Substitutions in an antibody Fv against a cupin domain-containing protein

The target is a cupin domain-containing protein from a Chloroflexota bacterium: MEIRRFGPGQRRPDRGSGATGVESALLHAGTTAHITEITLSERAALGPLRSPNDALLIVIEGGGWLALADERQRVASGEAIALPAAVERLLATDGVPLRAILVEFSSPRVLE

The starting Fv, with VH and VL each numbered sequentially: VH: EVTLKESGPALVKPTQTLTLTCTFSGFSLSTPYVSVGWIRQPPGKALEWLANIYWNDKKYYNPSLKNRLTISKDTSKNQVVLTMTNMDPVDTATYYCARSQGGRFDVWGQGTMVTVSS VL: DIQMTQSPSSLSASVGDRVTITCLASEDITVFLAWYQQKPGKAPKLLIYAAKYLQSGVPSRFSGSGSGTDYTLTISSLQPEDFATYYCQQTLSYPLTFGGGTKVEIK

All structures and changes in binding here come from computation, not from measurement.

Is VL D28G predicted to be a gain-of-affinity substitution?

Prediction: No, it greatly reduces affinity relative to the starting design. VL Asp28, in CDR-L1, forms a salt bridge with target Arg43, although it also lies near the like-charged target Asp94. Glycine has no side chain to pair with the arginine, and the variant finds no reliable binding position. The starting sequence remains the working design.

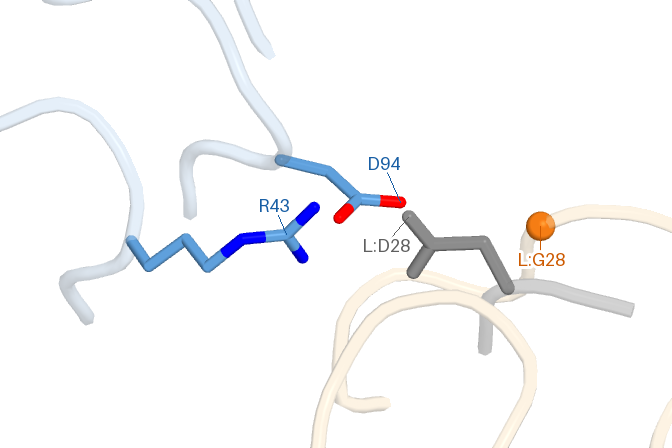
VL D28G, with the old side chain in gray, the new residue in orange, and target Arg43 and Asp94 in blue. The close-ups each come from a single predicted structure, whose polar contacts are dashed; the text counts only contacts that most of the models share.

Is the expected effect of VH Q101D on affinity enhancing, neutral, or detrimental?

Prediction: Strongly detrimental. VH Gln101, in CDR-H3, only grazes target Arg50 and Asp70. With aspartate there, the Fv cannot be placed with confidence. The new negative charge could in principle pair with the arginine, but repulsion from target Asp70 may matter more. Glutamine stays.

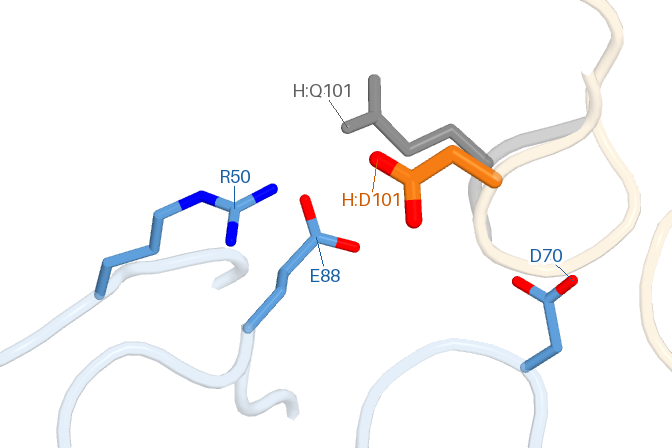
VH Q101D, overlaid on the working design's pose, with target Arg50, Asp70 and Glu88.

How does VH P32R alter the way the binder recognises the target?

Prediction: Recognition worsens. VH Pro32, in CDR-H1, has no consistent contact with the target, so lost contacts do not explain why the arginine variant docks uncertainly. Proline restricts the backbone and may help position neighbouring VH Tyr33, which rests on target Ala69 and Val87. The substitution is dropped.

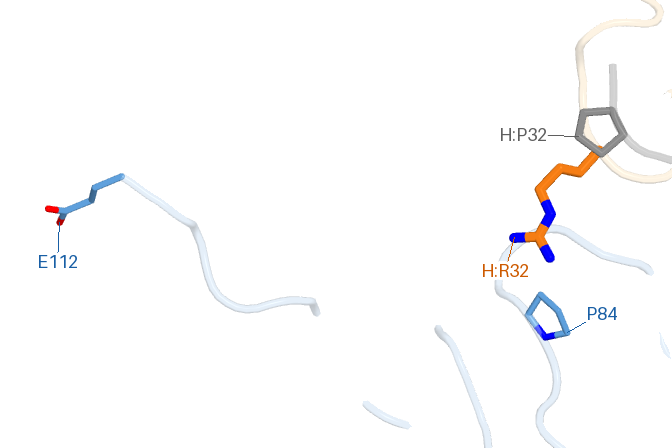
VH P32R, shown with target Pro84 and Glu112.

Is the VL V31M variant predicted to strengthen or weaken binding to the target?

Prediction: It weakens binding considerably. VL Val31, in CDR-L1, lightly brushes target Ala45, Leu90 and Ala92. Methionine is chemically suited to these nonpolar neighbours, yet no dependable complex emerges. Its longer chain may need more room than the site offers, and the working design keeps valine.

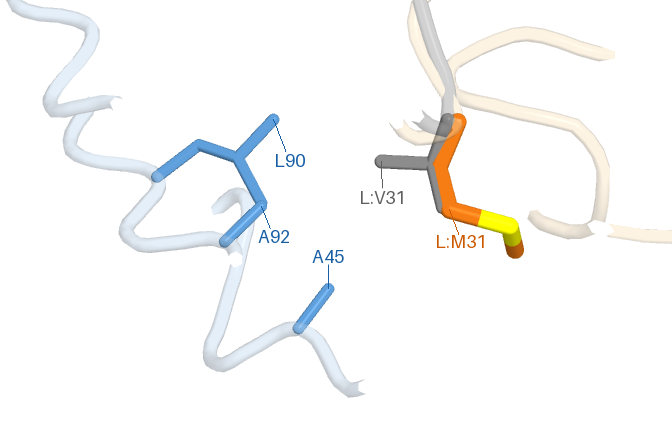
VL V31M, overlaid on the working design's pose, with target Ala45, Leu90 and Ala92.

Does VL D28F bring a gain in computed affinity?

Prediction: No, affinity falls sharply. Phenylalanine cannot reproduce the salt bridge from VL Asp28 to target Arg43, and the binding position becomes uncertain. Both glycine and phenylalanine remove the like charge near target Asp94, so their shared result suggests that the salt bridge outweighs that repulsion. Aspartate is retained.

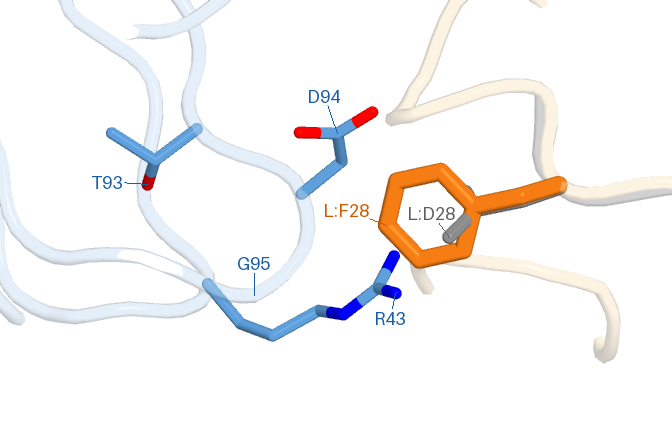
VL D28F, overlaid on the working design's pose, with target Arg43, Thr93, Asp94 and Gly95.

How should the modelled effect of VL V31F on affinity be classified: enhancing, neutral, or detrimental?

Prediction: Detrimental, by a wide margin. A rigid aromatic ring replaces the small branched side chain beside target Ala45, Leu90 and Ala92, and the Fv no longer docks convincingly. A light contact need not mean that there is a cavity to fill. Valine stays.

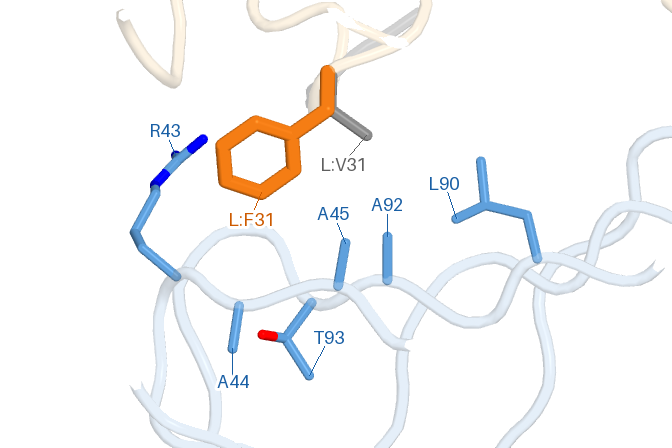
VL V31F, overlaid on the working design's pose, with target residues including Ala45, Leu90 and Ala92.

How does VH G103S affect recognition of the target?

Prediction: Recognition improves greatly. VH Gly103, in CDR-H3, hydrogen-bonds through its backbone to target Asp70. Serine preserves that bond, and nearby VH Ser100 gains a hydrogen bond to the same aspartate. Because serine allows fewer backbone shapes than glycine, it may settle the loop in a form that presents its donors to the carboxylate. VH G103S enters the working design.

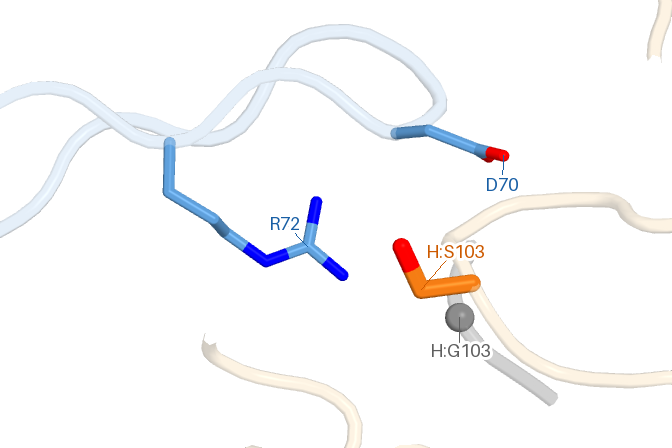
VH G103S, shown with target Asp70 and Arg72.

Is VH S100F expected to strengthen or weaken binding?

Prediction: It weakens binding severely. The hydroxyl of VH Ser100 bonds to target Asp70, which a phenyl ring cannot match. The Fv adopts a different pose, with VH Phe100 against target Pro108. That nonpolar contact appears to be a poor exchange for the original arrangement, and serine is kept.

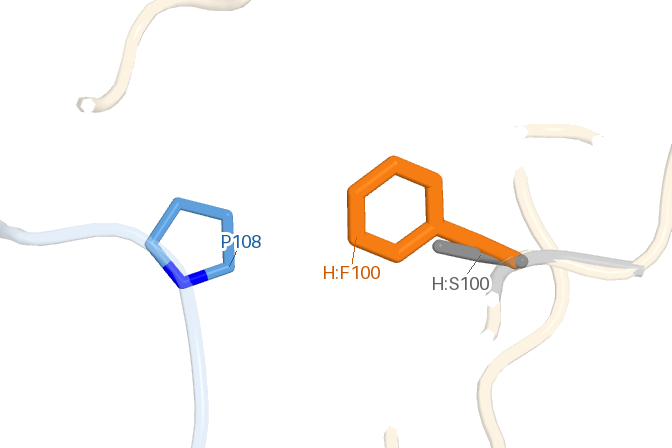
VH S100F with target Pro108, the working design overlaid on the variant's pose.

Is VL L92V a gain-of-affinity substitution in the model?

Prediction: No, it causes a large loss of affinity. VL Leu92, in CDR-L3, lies against target Trp65 and Arg72. Valine is shorter and branches closer to the backbone, so it may fail to reach them despite being similarly hydrophobic. The variant has no well-defined binding mode and is set aside.

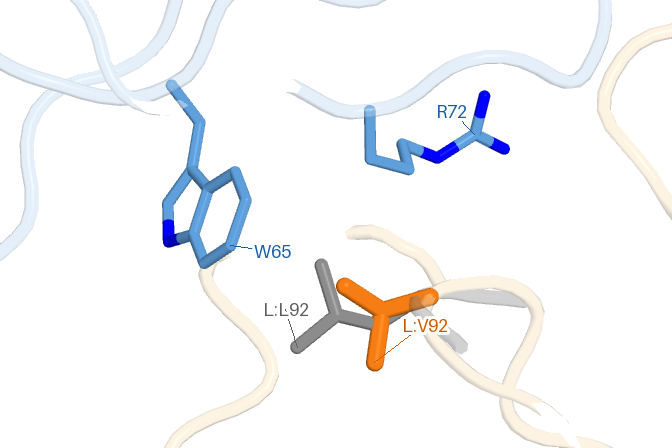
VL L92V, overlaid on the working design's pose, with target Trp65 and Arg72.

Is VL T30H enhancing, neutral, or detrimental for predicted affinity?

Prediction: Highly detrimental. In the working design, VL Thr30 of CDR-L1 hydrogen-bonds to target Trp65 and fits against that residue and target Ala92 and Asp94. Histidine can also form hydrogen bonds, but its ring is probably too bulky for the same fit. Placement of the Fv becomes unreliable, and threonine stays.

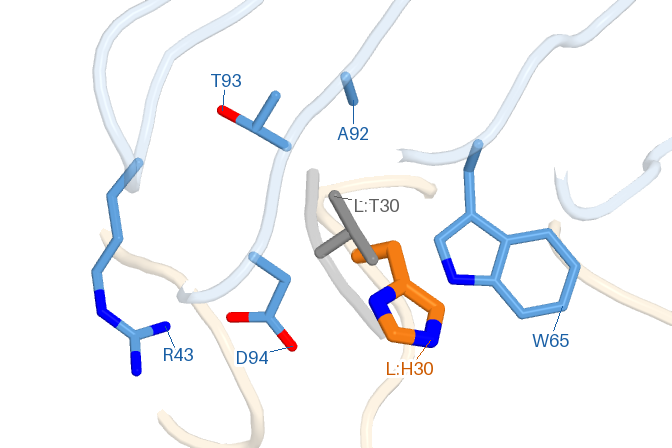
VL T30H, shown with target Arg43, Trp65, Ala92, Thr93 and Asp94.

What does VL V31L do to recognition of the target?

Prediction: Recognition becomes much worse. The glancing contacts of VL Val31 with target Ala45, Leu90 and Ala92 give way to an uncertain complex, so valine remains. Leucine, methionine and phenylalanine are all larger and all lack valine's branch at the beta carbon. Size or shape therefore seems to matter more here than hydrophobicity.

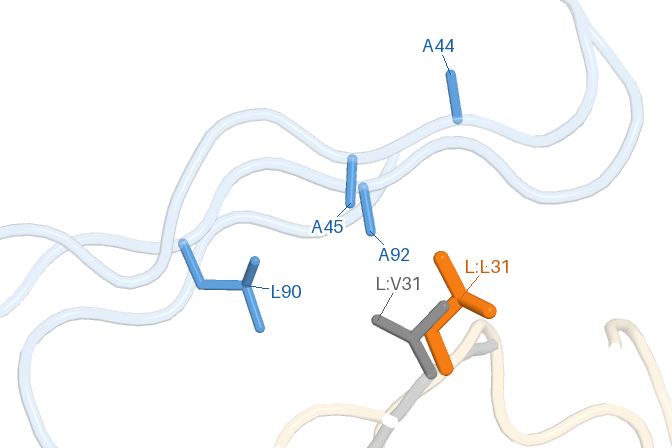
VL V31L, shown with target Ala44, Ala45, Leu90 and Ala92.

Is the VL Y53M variant predicted to bind more strongly or more weakly?

Prediction: More strongly. VL Tyr53, in CDR-L2, hydrogen-bonds to the backbone of target Gly47 and lies across that residue and target Pro48. Methionine keeps only the proline contact, so the contacts alone do not explain the gain. A flexible nonpolar chain may simply fit the proline ring more comfortably. VL Y53M joins VH G103S in the working design.

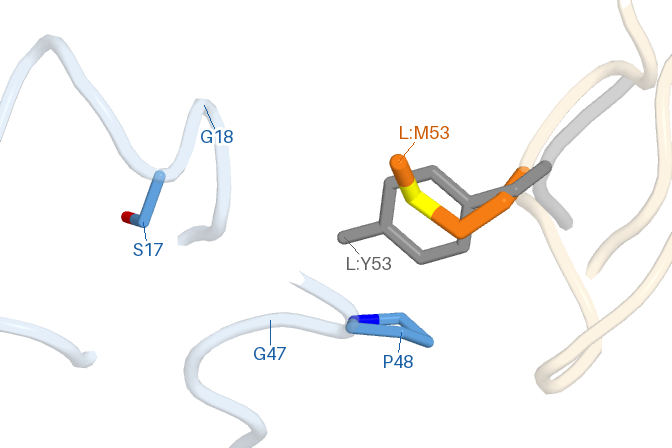
VL Y53M, shown with target Ser17, Gly18, Gly47 and Pro48.

Is VL F32Y expected to raise affinity?

Prediction: No, it lowers affinity steeply. VL Phe32, in CDR-L1, nestles among target Trp65, Ala67, Arg72 and Leu90. Tyrosine adds just a hydroxyl, yet the variant has no trustworthy pose. The hydroxyl may crowd this largely nonpolar site or be buried without a partner. Phenylalanine is retained.

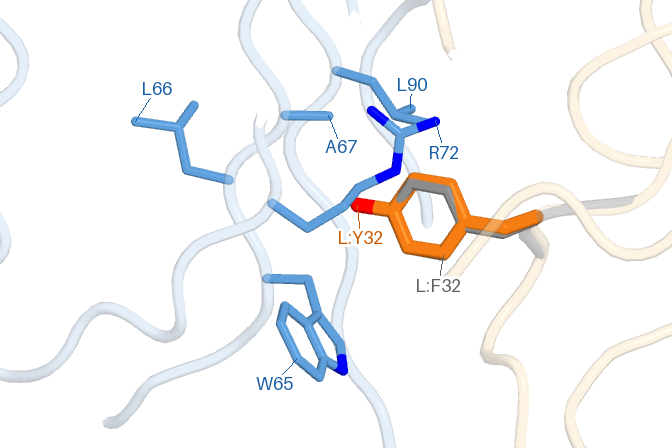
VL F32Y, overlaid on the working design's pose, with target Trp65, Leu66, Ala67, Arg72 and Leu90.

Which describes the computed effect of VL T91N on affinity: enhancing, neutral, or detrimental?

Prediction: Neutral. VL Thr91, in CDR-L3, hydrogen-bonds to target Arg72 through its backbone, and asparagine does the same. A main-chain contact can survive a side-chain exchange if the loop holds its shape, which probably explains the tolerance. With no clear gain, the working design keeps threonine.

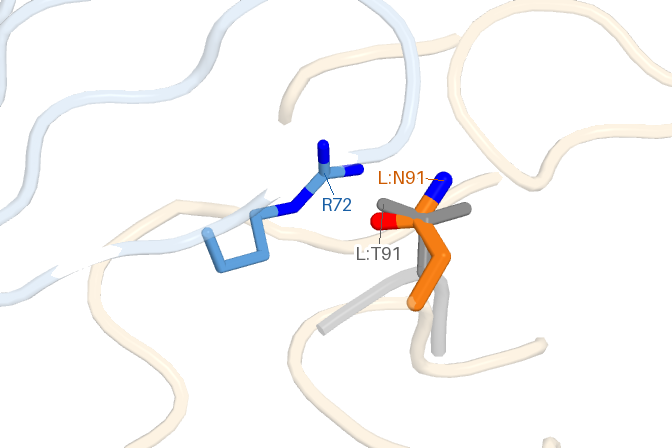
VL T91N, shown with target Arg72.

How does VH S100K change the binder's recognition of the target?

Prediction: Recognition worsens greatly. Lysine might seem a natural partner for target Asp70, but replacing the hydrogen-bonding VH Ser100 leaves the Fv without a settled position. Together with the phenylalanine result, this suggests that the site needs a small donor and that opposite charge cannot offset excess length. Serine stays.

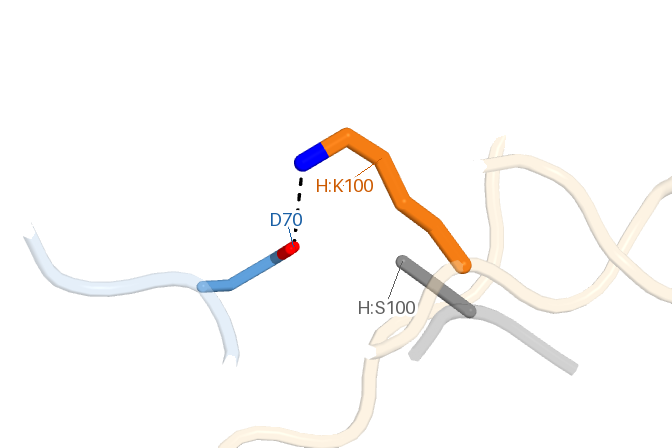
VH S100K, shown with target Asp70.

Does VH S35T strengthen or weaken modelled binding?

Prediction: It strengthens binding. VH Ser35, in CDR-H1, scarcely reaches target Asp70, whereas threonine packs against it, probably thanks to its extra methyl group. Meanwhile, the hydrogen bond from VH Tyr54 moves from that aspartate's side chain to its backbone, and VL Leu92 loses its contact with target Arg72. VH S35T is carried forward with VH G103S and VL Y53M.

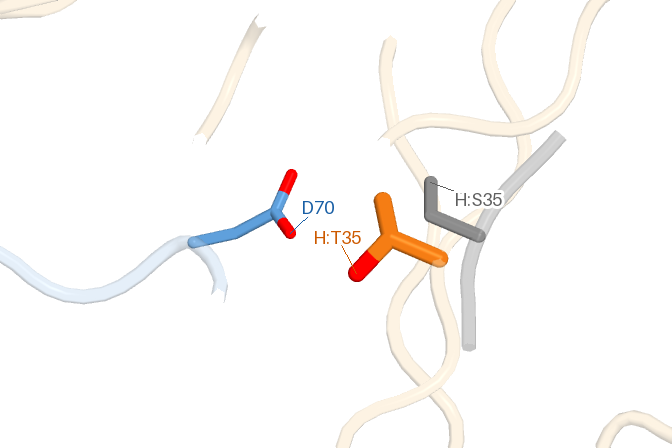
VH S35T, shown with target Asp70.

Is VL F32S predicted to be a gain-of-affinity substitution?

Prediction: No, affinity is much reduced. Serine is too small and polar to cover the surface that VL Phe32 meets on target Trp65, Ala67, Arg72 and Leu90, and no convincing complex forms. Since tyrosine also fares badly, the site appears to favor a purely nonpolar ring. The working design is unchanged.

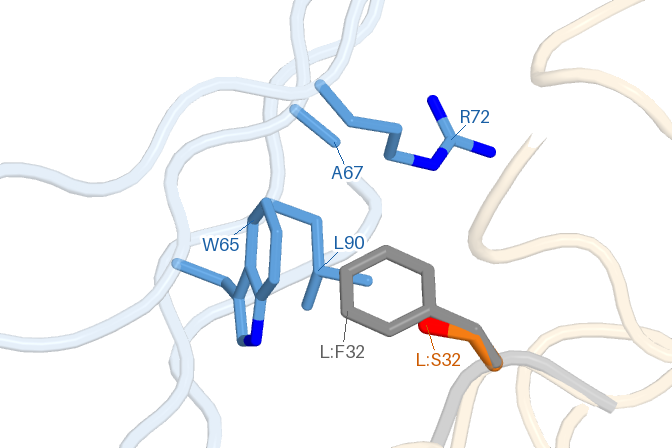
VL F32S, overlaid on the working design's pose, with target Trp65, Ala67, Arg72 and Leu90.

Is the expected effect of VH Q101A on affinity enhancing, neutral, or detrimental?

Prediction: Neutral. In the working design, VH Gln101 now hydrogen-bonds to target Arg50. Alanine gives up that bond and only skims target Asp70, while VH Ser103 gains a hydrogen bond to that aspartate's backbone, perhaps compensating. This tolerance suggests that VH Q101D suffers from the aspartate it adds more than the glutamine it removes. Alanine is not adopted.

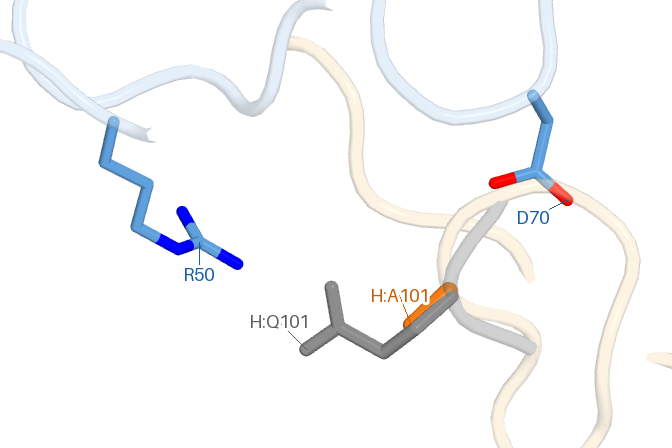
VH Q101A, shown with target Arg50 and Asp70.

The best design overall carries VH S35T, VH G103S and VL Y53M. Its interface is modelled with confidence, and it is predicted to bind far better than the starting Fv.

Its sequence is: VH: EVTLKESGPALVKPTQTLTLTCTFSGFSLSTPYVTVGWIRQPPGKALEWLANIYWNDKKYYNPSLKNRLTISKDTSKNQVVLTMTNMDPVDTATYYCARSQGSRFDVWGQGTMVTVSS VL: DIQMTQSPSSLSASVGDRVTITCLASEDITVFLAWYQQKPGKAPKLLIYAAKMLQSGVPSRFSGSGSGTDYTLTISSLQPEDFATYYCQQTLSYPLTFGGGTKVEIK

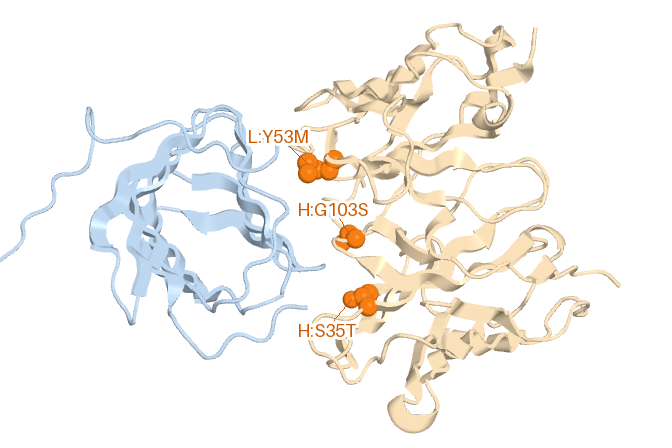
The final complex, with the target in pale blue, the binder in pale orange, and the side chains that differ from the start as orange spheres.

The predictions favor a binder that surrounds target Asp70 with compact polar residues and backbone donors. VH Ser100 and the backbones of VH Gly102 and Ser103 hydrogen-bond to it, while VH Thr35 and Tyr54 pack alongside. Salt bridges join VL Asp28 to target Arg43 and VH Arg104 to target Glu88, though only the first is tested by substitution.

Around target Trp65 and Leu90, they favor a close fit of shapes: threonine at VL 30, valine at VL 31, phenylalanine at VL 32 and leucine at VL 92. Methionine is preferred to tyrosine at VL 53, against target Pro48, and proline to arginine at VH 32, next to the target-contacting VH Tyr33. VL 91 tolerates asparagine, and VH 101 tolerates alanine.

The changes to avoid, according to these predictions, are added bulk at VH 100, VL 30 or VL 31, a hydroxyl-bearing replacement for VL Phe32, a shorter chain at VL 92, a negative charge at VH 101, and loss of the negative charge at VL 28.